# Designing a minibinder for a YbaB/EbfC family protein

The surface this binder covers is mostly one face of the long N-terminal helix of its target, a YbaB/EbfC DNA-binding family protein from Actinokineospora auranticolor, along with a loop and short helical stretch farther down the chain. All structures and outcomes here are model predictions, and none comes from an experiment.

Target sequence: MERQIDEWATQVRAKAETYQRLNTEMDSITGTGEAAGGDVRVTVNRAGVVTALELPEQLSGMRGPTLSGEIMRAIQRAQATLGDKVVGLMRERVPEDTASIATTADAYARQFPDVDGESDTPATPTPKPPTTTDDLDSFDANAFRTVFDNPDQF

Starting binder, 94 residues: SGNAFFFILPVLQILAQVIQQFKSGKLDKKSQEKAIKEFIKIAEDNGYPEVAKKLRKIAKKRPSPKELIKELIKVFSKVKDFGDPFKDLAKQLQ

Here is the predicted structure of the unmutated complex.
């Protein structure tokens, strides 16, 4: 009886330590994305939060709405790189937790979809950004809101 | 459904605290209620309302400290999205 409690404590603590180490390693995961022919570069952290936006010293003749669209596309591309990195690390550290890995992969794919695979014009941004509520609203808009907290500020 | 990773770690950490409190004879009714409230909050914050419902049922049963730990391990092991870390523990309950 006391041996059973000690065994529970040992197993739970060991698993908690494994997930704590995994969480620490995941904190260094970043995603990068580019748009506008490489002129726009975005870096996001593991949660999909933008941590860097890089623009060239001279930004040629791009209109504001076009630049805004290119920035949003770079953000989406950066975010779309996160899922494979997170899942890869989980497979390395907790390969036995297959359901948890699969659920995490689905969550990243839903929150940070790869919109380039759905577009036929990868070199040109759409004239209407992917924030239209009809196409993204039931799924991708919710994922985007989770990343930015308050999409209404935009 | 929610993000399983952000649910698993805090659940494991609180469960470790509960088991340590039980081993030291400090898992009284107040501590049990606090732990269950924390589990319910984590479940609701991470999109697992069915887990929160099961946790409320456990609280209504008023289990002994040892039965509480067994019931918690069973609940977490049966969650499709993140039960894998708890399945070996759940086998030891039988």
């Amino acid at each position: 009886m006391e041996r059973q409690i000690d065994e529970w404590a040992t197993q739970v603590r060991a698993k908690a330590e494994t997930y704590q180490r995994l969480n620490t390693e995941m904190d260094s995961i970043t995603g990068t994305g580019e748009a506008a022919g490489g002129d726009v570069r975005v870096t996001v952290n593991r949660a999909g939060v933008v941590t860097a936006l890089e623009l060239p010293e001279q930004l040629s003749g791009m209109r504001g709405p076009t630049l805004s669209g290119e920035i949003m596309r770079a953000i989406q591309r950066a975010q779309a790189t996160l899922g494979d990195k997170v899942v890869g690390l989980m497979r390395e550290r907790v390969p036995e937790d297959t359901a948890s890995i699969a659920t995490t992969a689905d969550a990243y794919a839903r929150q940070f979809p790869d919109v380039d695979g759905e577009s036929d014009t990868p070199a040109t941004p759409t004239p209407k950004p992917p924030t239209t509520t009809d196409d993204l609203d039931s799924f991708d808009a919710n994922a985007f809101r989770t990343v930015f907290d308050n999409p209404d500020q935009f | 459904s929610g993000n399983a990773f952000f649910f698993i770690l805090p659940v494991l950490q609180i469960l470790a605290q509960v088991i340590q409190q039980f081993k030291s004879g400090k898992l009284d009714k107040k501590s049990q209620e606090k732990a269950i409230k924390e589990f319910i909050k984590i479940a609701e914050d991470n999109g697992y309302p069915e887990v929160a419902k099961k946790l409320r049922k456990i609280a209504k049963k008023r289990p002994s400290p040892k039965e509480l730990i067994k019931e918690l391990i069973k609940v977490f092991s049966k969650v499709k999205d993140f039960g894998d870390p708890f399945k070996d523990l759940a086998k030891q309950l039988q």

The binder's first helix runs along the target's helix, with binder F5, L9 and L12 around target Y19, and binder I19 and F22 toward target W8 and I5. Its fourth and fifth helices also reach target W8, and the loop between them lies near target D97. Each candidate is built from the incumbent, the best design at that point, and compared with it.

## Along the binder's first helix

Should P to Q at position 10 be considered a gain-of-binding variant? Yes, it is predicted to gain binding, and it becomes the incumbent. Neither residue keeps steady contact with the target. Proline lacks a backbone NH and strains a helix, so glutamine plausibly helps by regularizing the binder's first helix. Elsewhere, binder F5 gains target M90, binder F6 leaves target R46, and binder D81 loses some contacts with target S100 and T103.

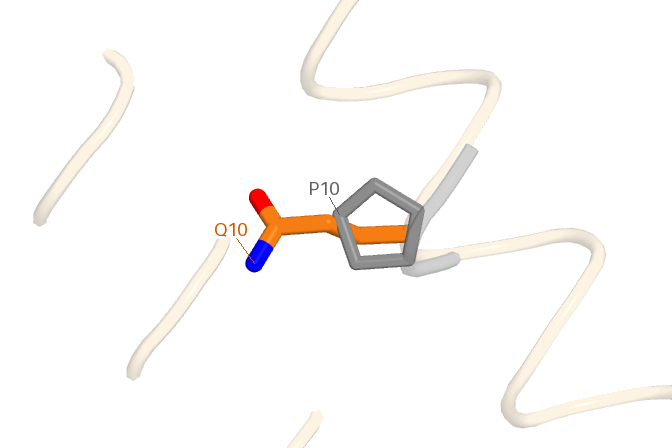
P to Q at binder position 10, with the old side chain gray and the new one orange; target residues, blue in these close-ups, are too distant to appear here. These views use one predicted model apiece and draw its polar contacts as dashes; the text follows the consensus of the predictions, so the two can differ.

Is the candidate with Q to M at position 13 and K to I at position 66 predicted to be the better binder? No, it is predicted to be comparable, and the incumbent stays. Binder Q13 only grazes target A16 and Q20 in this comparison, and methionine grazes just A16. In the fourth helix, isoleucine extends the lysine's contact with target I5 to M1 and W8. The added nonpolar contact brings no evident net benefit.

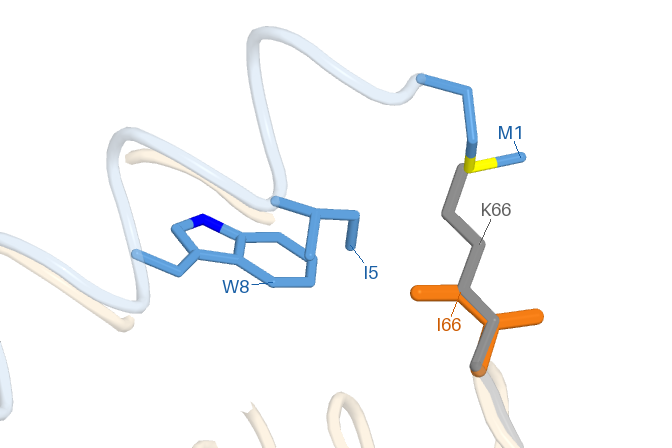
K to I at binder position 66 beside target M1, I5 and W8, with the old binder overlaid on the new pose.

Could you tell me whether F to L at position 5, with F to M at position 22, improves affinity? No, predicted affinity drops, and both are set aside. Binder F5 lies against target Y19, L22, N23, M26 and M90, and leucine keeps all but N23. Methionine touches target I5 as F22 does. Binder D84 gains hydrogen bonds while binder Q92 loses some. Giving up a broad aromatic ring may loosen the fit, but either replacement could be responsible.

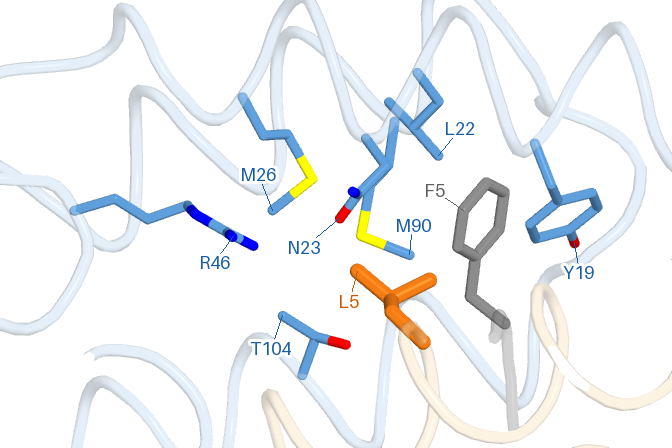
F to L at binder position 5, among target residues including Y19, L22, N23, M26 and M90.

Briefly: what do L to I at position 9 and I to L at position 19 do to binding? They are predicted to impair it, so the incumbent stays. Binder L9 touches target Y19, Q20 and N23, whereas isoleucine, which branches closer to the backbone, misses Q20. Position 19 meets target W8, A9 and V12 with either residue. The visible loss is at position 9, although the pair cannot establish the cause.

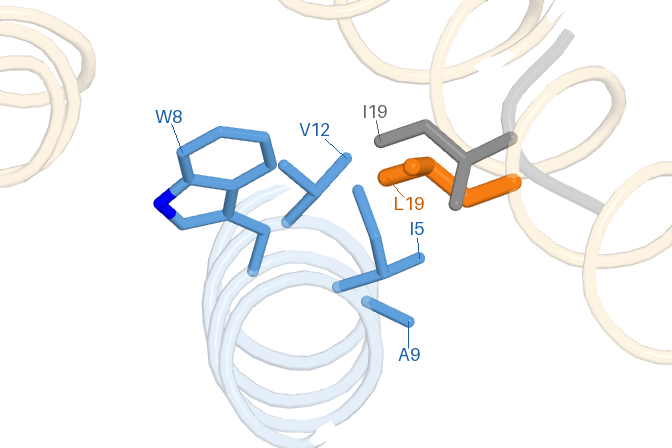
I to L at binder position 19, with target I5, W8, A9 and V12.

## Around target W8 and the binder's ends

Should K to A at position 66, with L to A at position 93, be considered a gain-of-binding variant? No, predicted binding is neutral, and neither is kept. Binder position 66 trades target I5 for M1, while position 93, near the binder's C-terminus, still touches target W8. Neither long side chain appears essential.

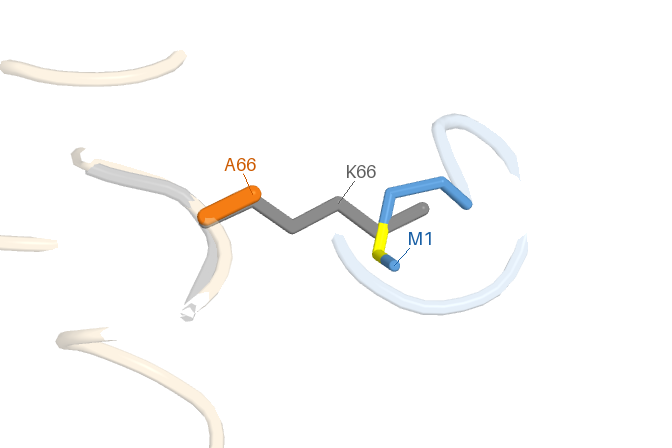
K to A at binder position 66 near target M1, with the old binder overlaid on the new pose.

Is the candidate with G to H at position 2 and I to M at position 19 predicted to be the better binder? No, it is predicted to be comparable, and the incumbent holds. Binder position 2 swaps a glancing contact with target T103 for one with F148. Methionine at position 19 retains target W8, A9 and V12, suggesting that this patch accepts more than one nonpolar shape.

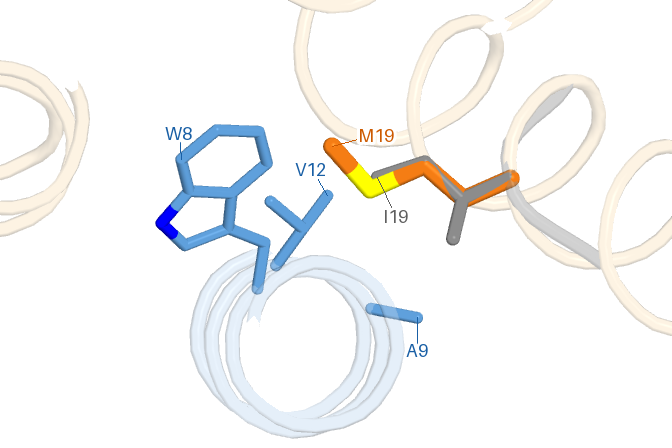
I to M at binder position 19 beside target W8, A9 and V12, with the old binder overlaid on the new pose.

Would you say that G to N at position 2 improves affinity? No, predicted affinity is steady, so glycine stays. Both residues merely brush target T103, and a new contact between binder P85 and target D97 makes no evident difference. Position 2 seems peripheral.

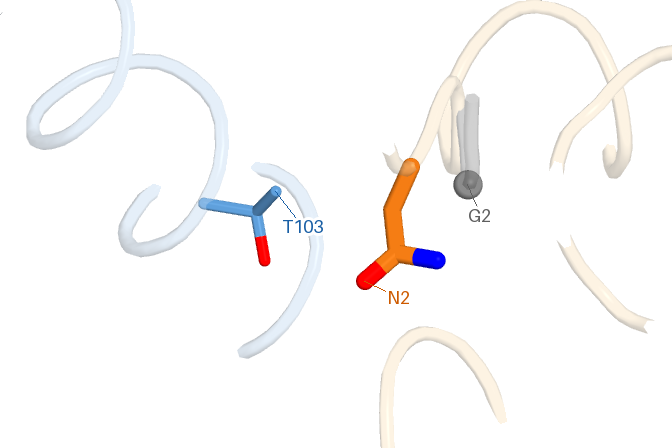
G to N at binder position 2, near target T103.

Briefly: how do A to V at position 16 and I to L at position 19 affect binding? They are predicted to improve it, and both enter the incumbent. Binder A16 hardly reaches target V12, but the larger valine rests against V12 and R13. Leucine at position 19 keeps target W8, A9 and V12. The backbone of binder L89 gains a hydrogen bond to target W8, while losses include the salt bridge from binder K23 to target D6. Valine filling a gap is a plausible explanation, though it is never tested alone.

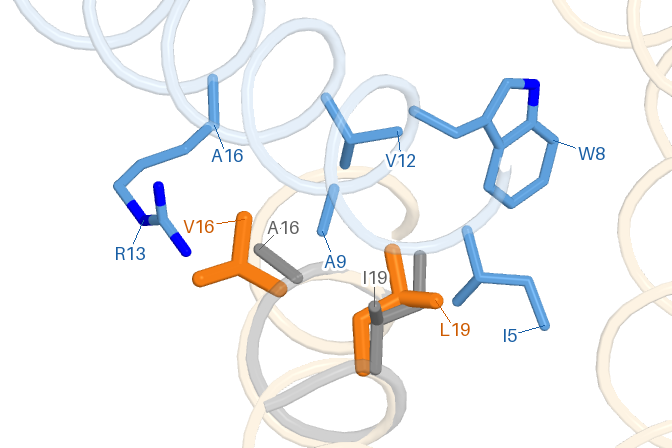
A to V at binder position 16 and I to L at position 19, with target residues including W8, A9, V12 and R13, and the old binder overlaid on the new pose.

## The face around target Y19

Should I to Y at position 8, with L to F at position 15, be considered a gain-of-binding variant? No, it is predicted to lose binding and is set aside. Tyrosine adds target K15 to the isoleucine's contact with Y19, and phenylalanine keeps the leucine's contact with target V12. However, the binder shifts: its L12 loses target Y19, and its L19 loses target V12. The bulkier rings may displace neighbors that already fit well.

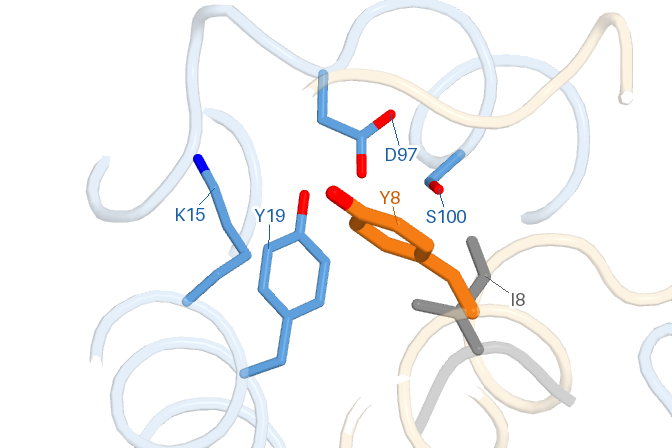
I to Y at binder position 8, with target K15, Y19, D97 and S100.

Is the candidate with A to S at position 4 and F to E at position 6 predicted to be the better binder? No, it is predicted to be far worse, and the incumbent stays. Binder A4 skims target S100 and T103, and serine skims only S100. The incumbent's F6 lies against target A143 and F154, whereas glutamate finds no steady partner, and the pose moves. Losing that nonpolar contact may matter, as may serine's weaker helix preference.

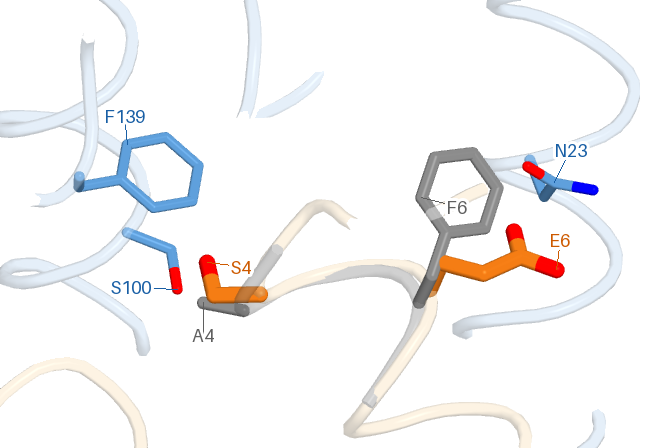
A to S at binder position 4 and F to E at position 6, with target N23, S100 and F139, and the old binder overlaid on the new pose.

Could you tell me whether S to E at position 1, with F to E at position 5, improves affinity? No, predicted affinity drops sharply, and neither is kept. Binder position 1 makes only faint contacts either way. Glutamate at position 5 keeps target Y19 and M26 and forms a salt bridge with target R46, but loses L22, N23 and M90 as the binder shifts. An ion pair is probably poor compensation for putting a charge into a largely nonpolar pocket.

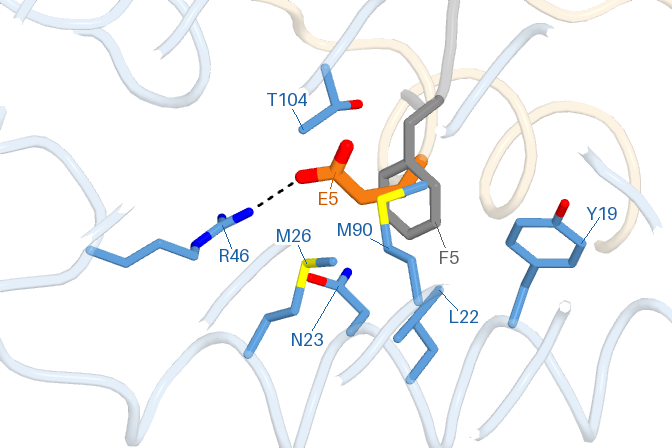
F to E at binder position 5, among target residues including Y19, L22, M26, R46 and M90.

Briefly: what does F to I at position 5 do to binding? It is predicted to impair it, so phenylalanine stays. Isoleucine touches the same target residues, Y19, L22, N23, M26 and M90, yet the pose shifts and binder L89 loses its backbone hydrogen bond to target W8. Polar contacts gained by binder K23 and D84 do not make up the difference. This lone replacement suggests that the pocket favors the ring's size and flatness as well as its hydrophobicity.

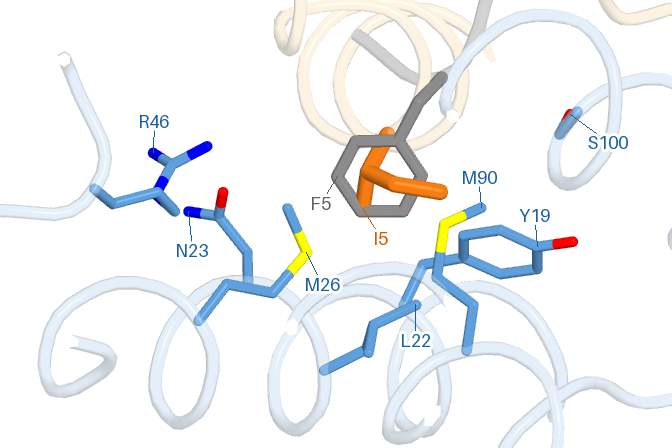
F to I at binder position 5, among target residues including Y19, L22, N23, M26 and M90.

## The rim near target I5

Should S to D at position 1, with F to Y at position 22, be considered a gain-of-binding variant? No, predicted binding is neutral, and the incumbent holds. Binder position 1 trades a slight touch of target S138 for one of R110. Tyrosine meets target I5 as phenylalanine does, so its hydroxyl seems tolerated. Here a shifted pose and the loss of binder L89's hydrogen bond to target W8 carry no evident cost.

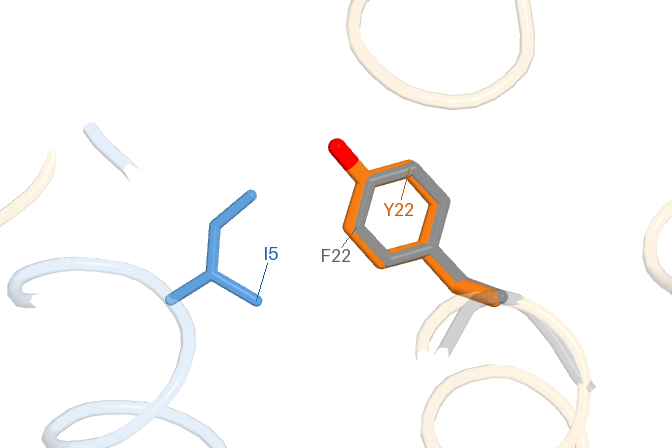
F to Y at binder position 22 beside target I5, with the old binder overlaid on the new pose.

## Target K15 to M26 and the neighboring loop

Is the candidate with F to Q at position 5 and Q to I at position 13 predicted to be the better binder? No, it is predicted to be far worse and is set aside. In the incumbent, binder F5 fills its pocket, while Q13 hydrogen-bonds to target Q20 and touches target F154. The candidate cannot be placed reliably, so its contacts are unknown. Losing the ring fits the other results at position 5, but position 13 may contribute.

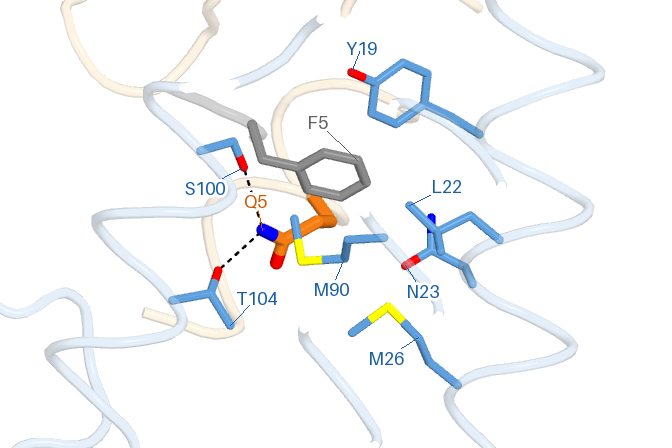
F to Q at binder position 5, with target residues including Y19, L22, N23, M26 and M90.

Would you say that L to M at position 12, with Q to N at position 13, improves affinity? No, predicted affinity falls steeply, and the incumbent stays. Binder L12 sits against target K15, A16 and Y19, and methionine loses Y19. Asparagine, shorter than glutamine, gives up the hydrogen bond to target Q20 and the contact with F154, only grazing A16 and Q20. Either loss could matter.

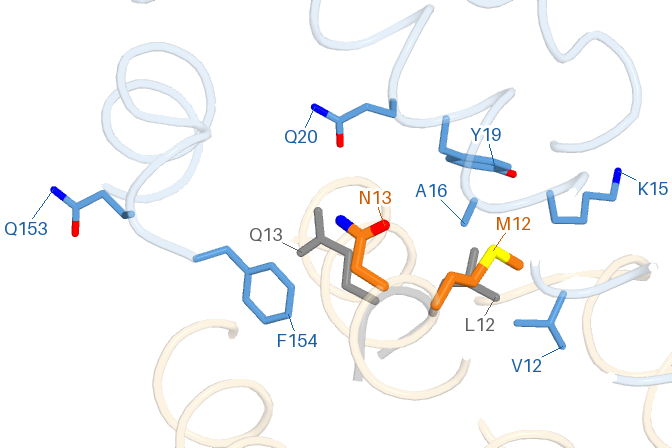
L to M at binder position 12 and Q to N at position 13, with target residues including K15, A16, Y19, Q20 and F154.

Briefly: what does L to K at position 12 do to binding? It is predicted to impair it severely, so leucine stays. No dependable arrangement of the complex emerges. Lysine would bring a positive charge to leucine's seat among target K15, A16 and Y19, where burial and repulsion from K15 could both be costly.

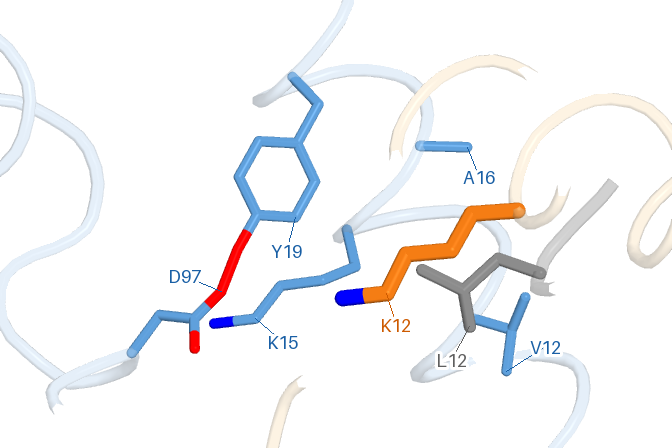
L to K at binder position 12, with target V12, K15, A16, Y19 and D97.

Should I to K at position 8, with L to A at position 89, be considered a gain-of-binding variant? Yes, it is predicted to gain binding, and both are kept. Lysine preserves the isoleucine's contact with target Y19 and adds a salt bridge to target D97. Alanine in the fifth helix still touches target W8, but loses the leucine's backbone hydrogen bond to it and the contacts with Q11 and V12. As the pose shifts, binder I69 reaches target I5 and binder V16 leaves target V12. Binder D81 hydrogen-bonds to the backbone of target T98, though it also nears the like-charged D97. The salt bridge may help, or the smaller alanine may let the binder settle differently; their effects are not separated.

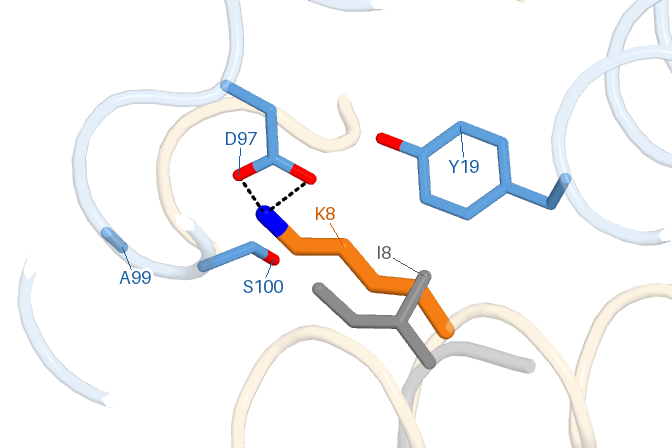
I to K at binder position 8, with target Y19, D97, A99 and S100.

## The whole interface

The best design overall carries P to Q at position 10, A to V at position 16, I to L at position 19, I to K at position 8 and L to A at position 89. It is predicted to bind far better than the starting design, and its interface is modelled with confidence.

Final sequence: SGNAFFFKLQVLQILVQVLQQFKSGKLDKKSQEKAIKEFIKIAEDNGYPEVAKKLRKIAKKRPSPKELIKELIKVFSKVKDFGDPFKDAAKQLQ

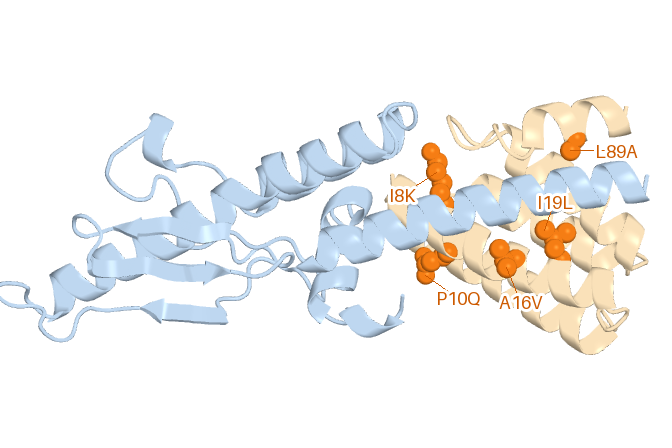
The whole final complex, with the target pale blue, the binder pale orange, and side chains that differ from the start as orange spheres.

## What this target wants from a binder

The predictions favor a proline-free stretch of helix around binder position 10, presenting closely fitted nonpolar side chains to the target's long helix. The clearest preferences are phenylalanine at binder position 5, in the pocket of target Y19, L22, N23, M26 and M90, and leucine at position 12, against target K15, A16 and Y19. Paired replacements give weaker support for binder F6, L9 and L15, and for Q13 as a hydrogen-bond partner of target Q20.

Toward target I5, W8 and V12, the predictions favor nonpolar cover, with a medium-sized side chain at binder position 19 and an aromatic ring at position 22. Binder V16 and A89 each belong to an improving pair, as does K8, whose hydrocarbon stem suits target Y19 and whose charge suits target D97. Binder positions 1, 2, 66 and 93 appear tolerant.

The predictions disfavor smaller or polar side chains at binder position 5, lysine at position 12, and bulky rings at positions 8 and 15 together. Charge looks useful where it meets an opposite charge while preserving the nonpolar fit, and costly where it displaces that fit.